Mutations in a minibinder against a Thalassovita Hpt domain protein

The binder covers a largely helical surface of an Hpt domain protein from Thalassovita, where leucines and a valine lie among glutamates, next to a stretch of polar and basic side chains and a methionine.

Target sequence: MINWERVQELYTELGAAEFSEVMEQLLDELHPIVEKLQAPDPLTVEADLHRLKSAAMNLGFADLADKCREVERHVQGLNTLHLKDTQEAAAPLHALLQCFDRSISVFDGEWSVHVAA

Starting binder, 69 residues: NRRERRRRRQLKDILIMILRFPLDADDYDQSAYLAEIYEAIEKADVEESDKRRLRRAARRIEERGRRAA

This is the structural model for those sequences.
Amino acid sequence: MINWERVQELYTELGAAEFSEVMEQLLDELHPIVEKLQAPDPLTVEADLHRLKSAAMNLGFADLADKCREVERHVQGLNTLHLKDTQEAAAPLHALLQCFDRSISVFDGEWSVHVAA
Amino acid sequence: NRRERRRRRQLKDILIMILRFPLDADDYDQSAYLAEIYEAIEKADVEESDKRRLRRAARRIEERGRRAA
Repeated sequence: MINWERVQELYTELGAAEFSEVMEQLLDELHPIVEKLQAPDPLTVEADLHRLKSAAMNLGFADLADKCREVERHVQGLNTLHLKDTQEAAAPLHALLQCFDRSISVFDGEWSVHVAA
Repeated sequence: NRRERRRRRQLKDILIMILRFPLDADDYDQSAYLAEIYEAIEKADVEESDKRRLRRAARRIEERGRRAA
């Protein structure tokens, strides 16, 4: 789900005073990307997924990073088939969007317990 | 005070810049981004101890980029 060792590294590097504010700003920057993926643009969807995947890897959102990789594979297949076949990517995209919401909820609810160690 | 708030904002901005590092980009794009990070660290109006923290964070993210490649 979330790599809490990575989250703890971030807390140590950022410091207690800055951690929640920096994390909030980073996650707020991801919301427009995720919103755009709800109605993906075939011309930019691959770049949007790369951006989201890189952020997920940096923050320790391991499941989200994996979902981004899965959607990337489906999008690459669709690029060889045609835009009107986007229905095959619909289920992986839905799973990614749900994973994003769940990852945020888990992080917000649990980070303070994990960094206290 | 306004001076302290400005320094904290600069520190936050650089930390965000580091955390935006493109872990799945190629070596050229990663190297260019790292150069921008280090330039921003050296230009920042923050304490030297904060600059050392930022340099350590940048080095750790560089190491993660190499393993991801």

All structures and binding outcomes here come from evaluating computer-built interfaces, not from measurement. Each variant is made from and compared with the baseline, the best design so far. Residues belong to the binder unless marked as the target's.

1. In the K12→V variant, predicted recognition of the target is better. In helix 1, lysine lies against target E21 and V22 and hydrogen-bonds to target Q25. Valine keeps only the packing, suggesting that a compact nonpolar group suffices, while R53 gains a salt bridge to target E18. The mutation is kept.

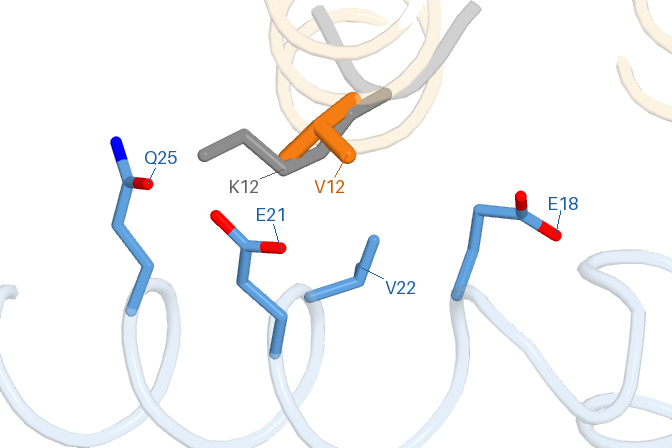
K12→V near target E21, V22 and Q25, with the old side chain gray, the new one orange and target residues blue. Here and below, any dashes link polar atoms that lie close in one sampled model; the text counts only contacts that most of the models share.

2. If D24→T and A57→F are made, binding is likely to be better. Loop residue 24 trades polar bonds to target H50 and K53 for packing against target K53 and S54, and sheds a like charge near target E72. In helix 3, F57 reaches target L10, E13 and L14, where alanine had no lasting contact. Either change may help, and both are kept.

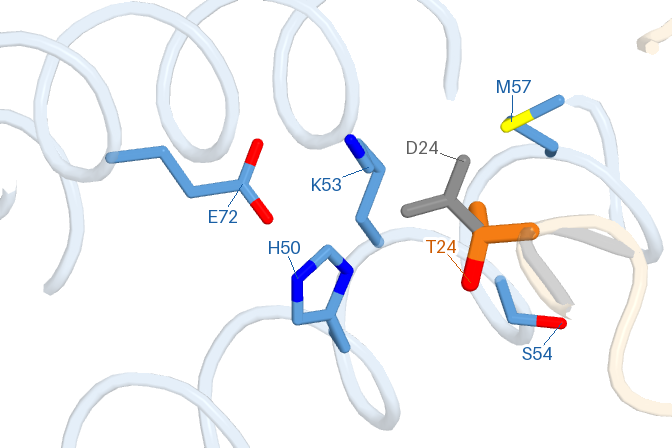
D24→T near target H50, K53, S54 and E72.

3. If you make R20→V, predicted binding goes down sharply. The helix 1 arginine forms a salt bridge with target E29, although it also lies near target R51. The variant cannot be placed reliably on the target, so contacts cannot explain the loss. R20 stays.

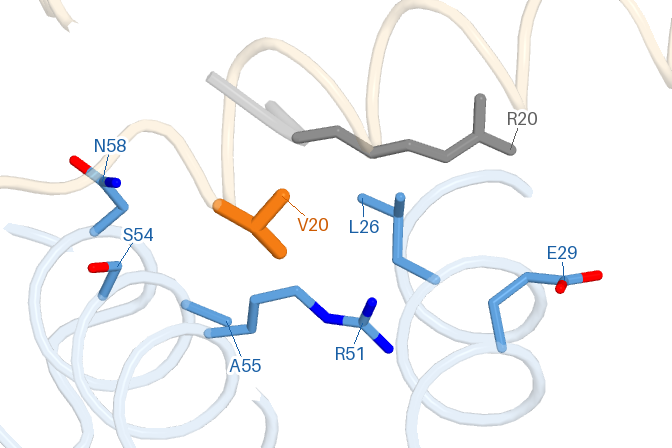
R20→V near target L26, E29 and R51.

4. The computed outcome for L23→A with A68→P is a large loss against the baseline. Loop residue L23 rests against target M57 and N58, with a backbone hydrogen bond to target S54. Alanine only grazes the surface, and neighboring loop contacts disappear. Residue 68 hardly meets the target, which points to the missing leucine, though proline could also disturb helix 3. Neither is kept.

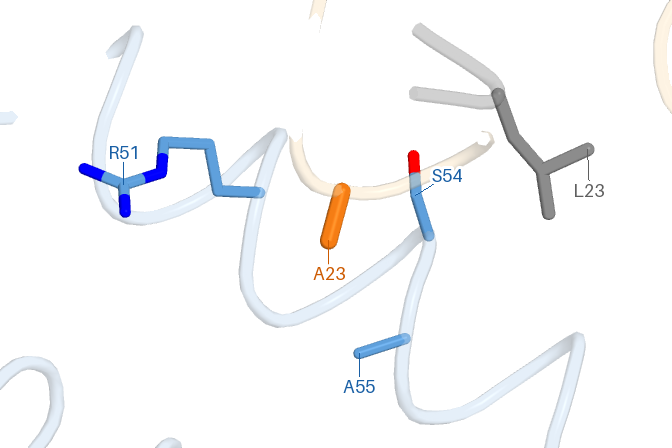
L23→A near target R51, S54 and A55, with the old binder overlaid on the new pose.

5. The sequence containing R64→Q is predicted to bind more loosely. In helix 3, arginine lies against target R6 despite their like charges and hydrogen-bonds to the backbone of target M57. Glutamine offers just a hydrogen bond to target R6, apparently too little compensation. R64 stays.

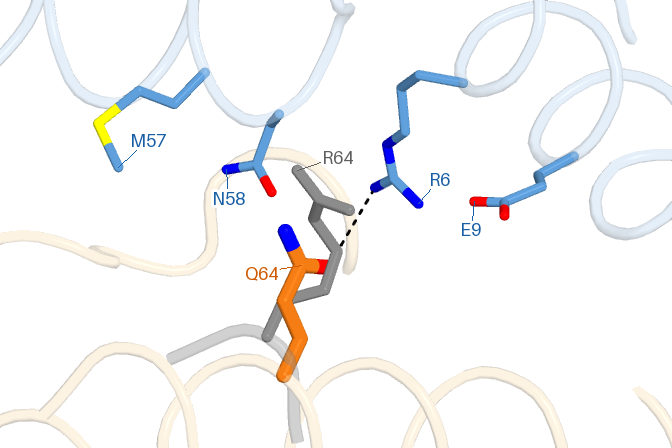
R64→Q near target R6 and M57.

6. The modelled interaction between the target and the I16→V variant benefits. Both side chains reach from helix 1 to target V22 and Q25, so the contacts leave the gain unexplained; the smaller one may simply fit more easily. V16 joins the baseline.

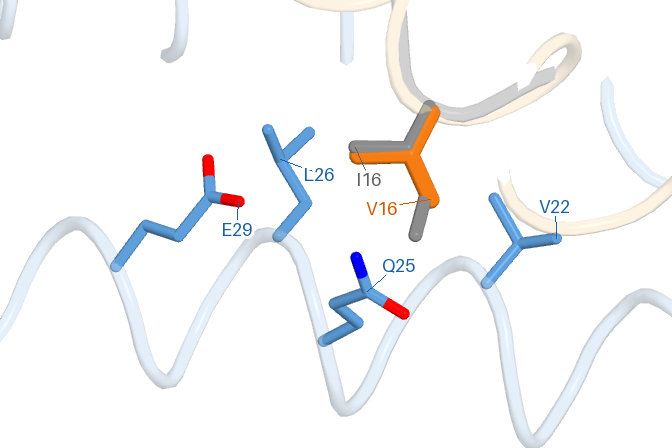
I16→V near target V22, Q25 and L26.

7. In the variant with V16→F and R53→A, predicted recognition is far poorer. The ring meets target L26, E29 and L30, and the binder shifts. In helix 3, alanine gives up arginine's salt bridge to target E18 and hydrogen bond to the backbone of target L14. Added bulk and lost anchoring may both matter, and neither mutation is kept.

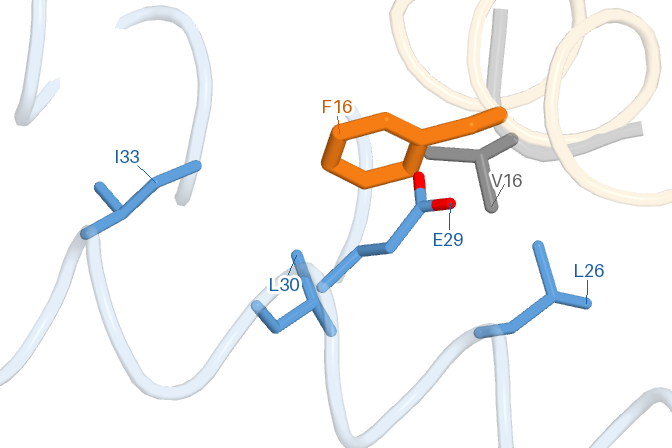
V16→F near target L26, E29 and L30, with the old binder overlaid on the new pose.

8. If L15→F and R60→S are made, binding is likely to improve. In helix 1, phenylalanine retains leucine's partners, target L14, E18 and V22, perhaps covering them more fully. In helix 3, serine replaces a salt bridge and packing at target E13 with a hydrogen bond. Their effects cannot be separated, and both carry forward.

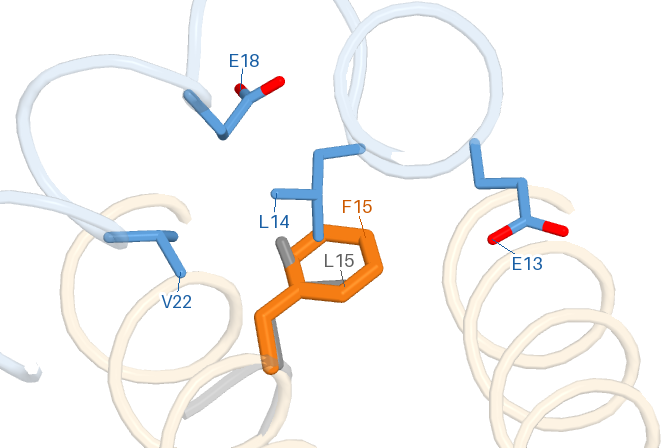
L15→F near target L14, E18 and V22.

9. If you make V16→I, predicted binding goes down. The partners remain target V22 and Q25, but this reversal agrees with variant 6: one extra carbon seems to fit less well. Valine stays.

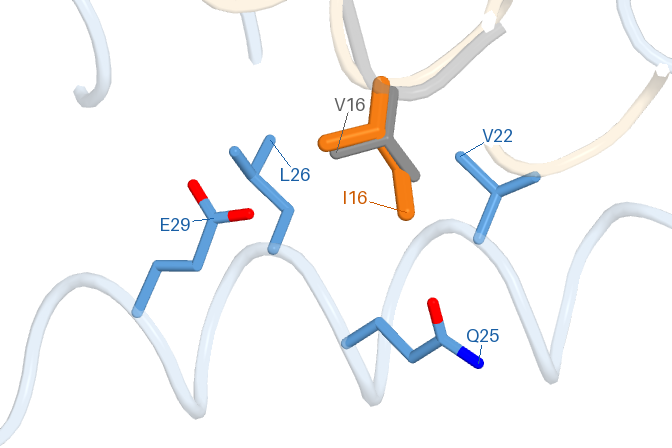
V16→I near target V22, Q25 and L26.

10. The computed outcome for F21→Y with F57→Y is a large loss. The backbone hydrogen bond of loop residue 21 moves from target S54 to target N58, and residue 57 loses target L14. A hydroxyl may be costly beside leucines, but either tyrosine could be responsible. Both are dropped.

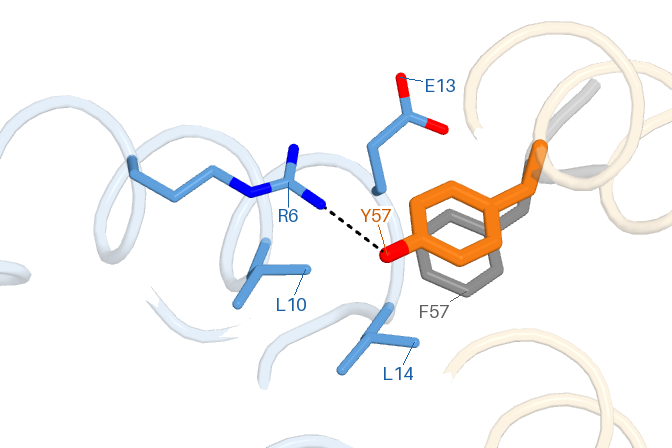
F57→Y near target L10, E13 and L14.

11. The sequence containing R7→E and D27→P is predicted to bind about as tightly as the baseline. These positions, in helices 1 and 2, hold no lasting target contact before or after, which probably explains their tolerance. The baseline stands.

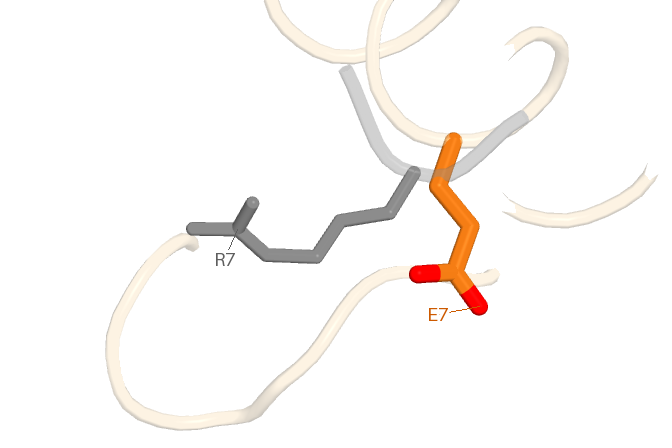
R7→E, with no target residue close enough to be drawn.

12. The modelled interaction with the variant carrying V12→T and R53→S suffers greatly. Threonine preserves packing against target E21 and V22, whereas serine loses the bonds to target L14 and E18. This casts suspicion on removing R53, although a polar group at 12 could also cost. Neither is kept.

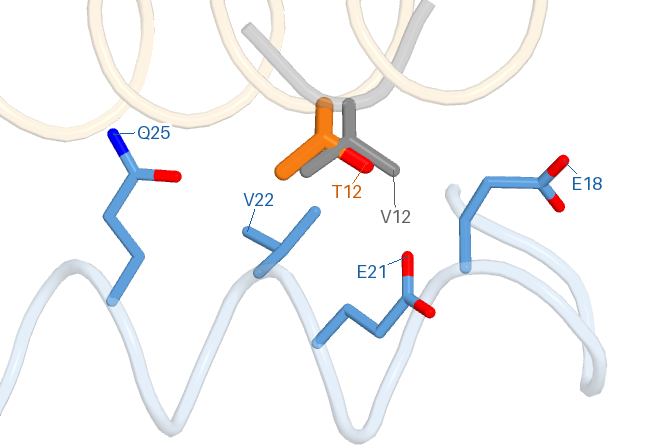
V12→T near target E18, E21 and V22.

13. In the variant with T24→G and F57→A, predicted recognition is poorer. Glycine gives up target K53 and S54, and alanine leaves target L10, E13 and L14. Lost packing at either site, or a more flexible loop, could account for this. The baseline stands.

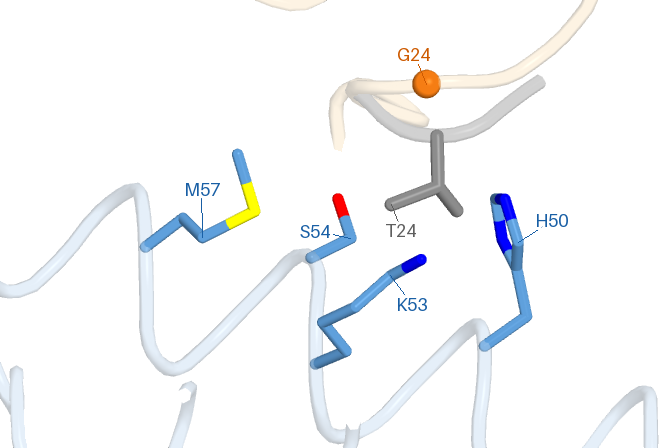
T24→G near target H50, K53 and S54.

14. If D13→F and P22→K are made, binding is likely to be far poorer. In helix 1, aspartate brushes target Q25, while phenylalanine finds no steady partner. Lysine meets target N58, but L19 and F21 lose backbone hydrogen bonds to the target. Proline, though only skimming target S54, may hold the loop in shape. Both mutations are dropped.

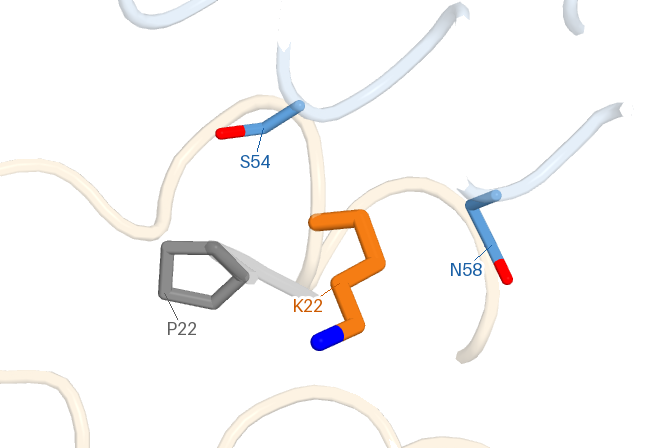
P22→K near target S54 and N58.

15. If you make V16→F and R53→F, predicted binding falls steeply, and no dependable arrangement of the complex emerges. As in variant 7, a ring replaces the valine facing target V22 and Q25, and the charge paired with target E18 is removed, so the causes remain entangled. Neither is kept.

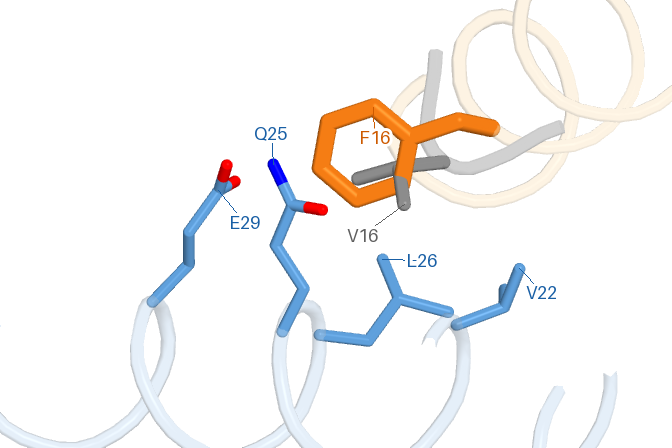
V16→F near target V22, Q25, L26 and E29.

16. The computed outcome for T24→E with R64→F is a gain. Glutamate forms salt bridges with target K53 and R69, plausibly reaching farther than the original aspartate. Phenylalanine lies against target R6 and M57 without arginine's charge repulsion. Either could supply the benefit, and both enter the baseline.

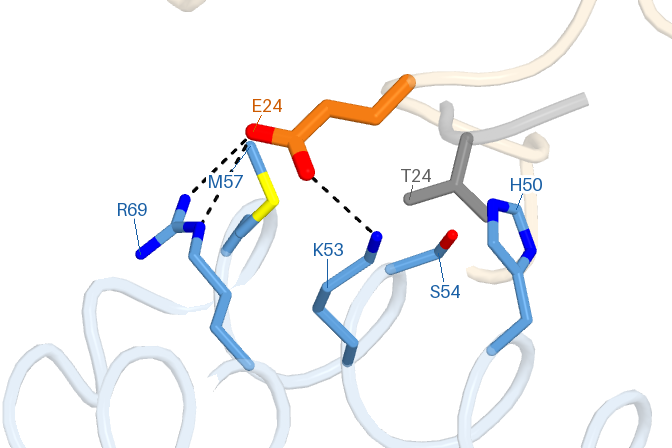
T24→E near target H50, K53, M57 and R69.

17. The sequence containing R20→N is predicted to bind with much the same tightness. Asparagine loses the salt bridge to target E29 and makes only glancing contacts, while E24 loses target R69. Both bridges thus seem dispensable here, and valine's earlier penalty may reflect its branched, nonpolar side chain. R20 stays.

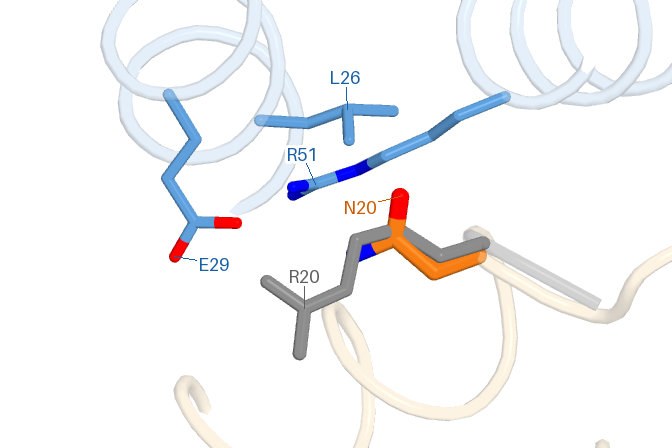
R20→N near target L26, E29 and R51.

18. The modelled interaction with the variant carrying D26→P and R67→A is essentially unaffected. Loop residue 26 has no steady partner in either form. In helix 3, alanine removes both a salt bridge to target E9 and a like charge near target R6, effects that may cancel. Neither is kept.

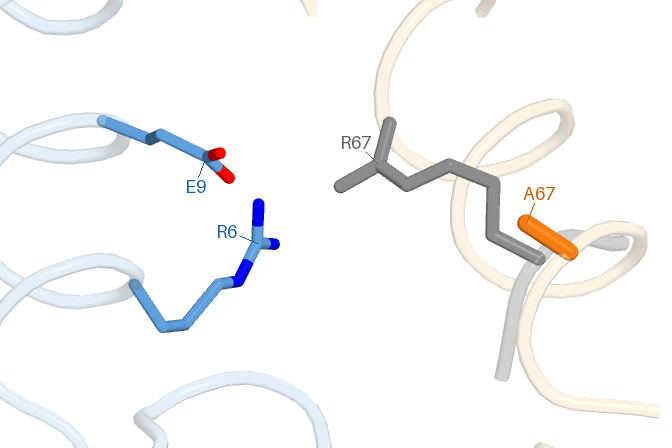
R67→A near target R6 and E9.

The best design is variant 16, predicted to bind far better than the start. It carries K12→V, L15→F, I16→V, D24→E, A57→F, R60→S and R64→F.

Final sequence: NRRERRRRRQLVDIFVMILRFPLEADDYDQSAYLAEIYEAIEKADVEESDKRRLRRFARSIEEFGRRAA

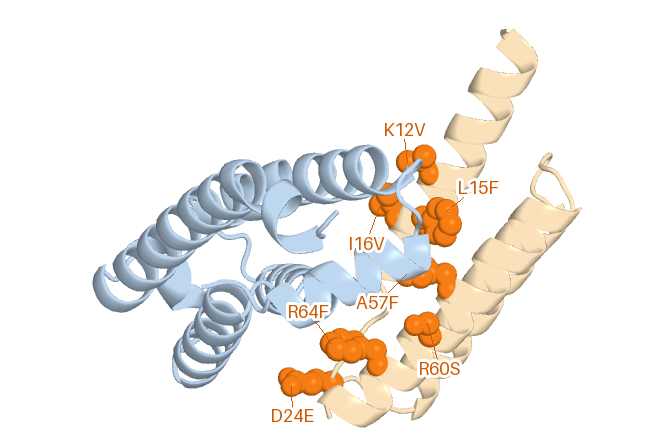
The final complex, with the target pale blue, the binder pale orange and side chains that differ from the start as orange spheres.

The predictions favor a nonpolar core over target L10, L14, V22 and L26, with compact valines at binder positions 12 and 16 and phenylalanines at 15 and 57. Beside it, R53 pairs with target E18 and S60 hydrogen-bonds to target E13. The favored loop has proline at 22, leucine at 23 against target M57 and N58, and glutamate at 24 facing target K53, while F64 covers target R6 and M57. Apart from the valines, these preferences rest on paired mutations.

The predictions disfavor isoleucine at 16, valine at 20 and glutamine at 64. Paired mutations also argue against a ring at 16, tyrosines at 21 and 57, and giving up P22, L23, R53 or F57.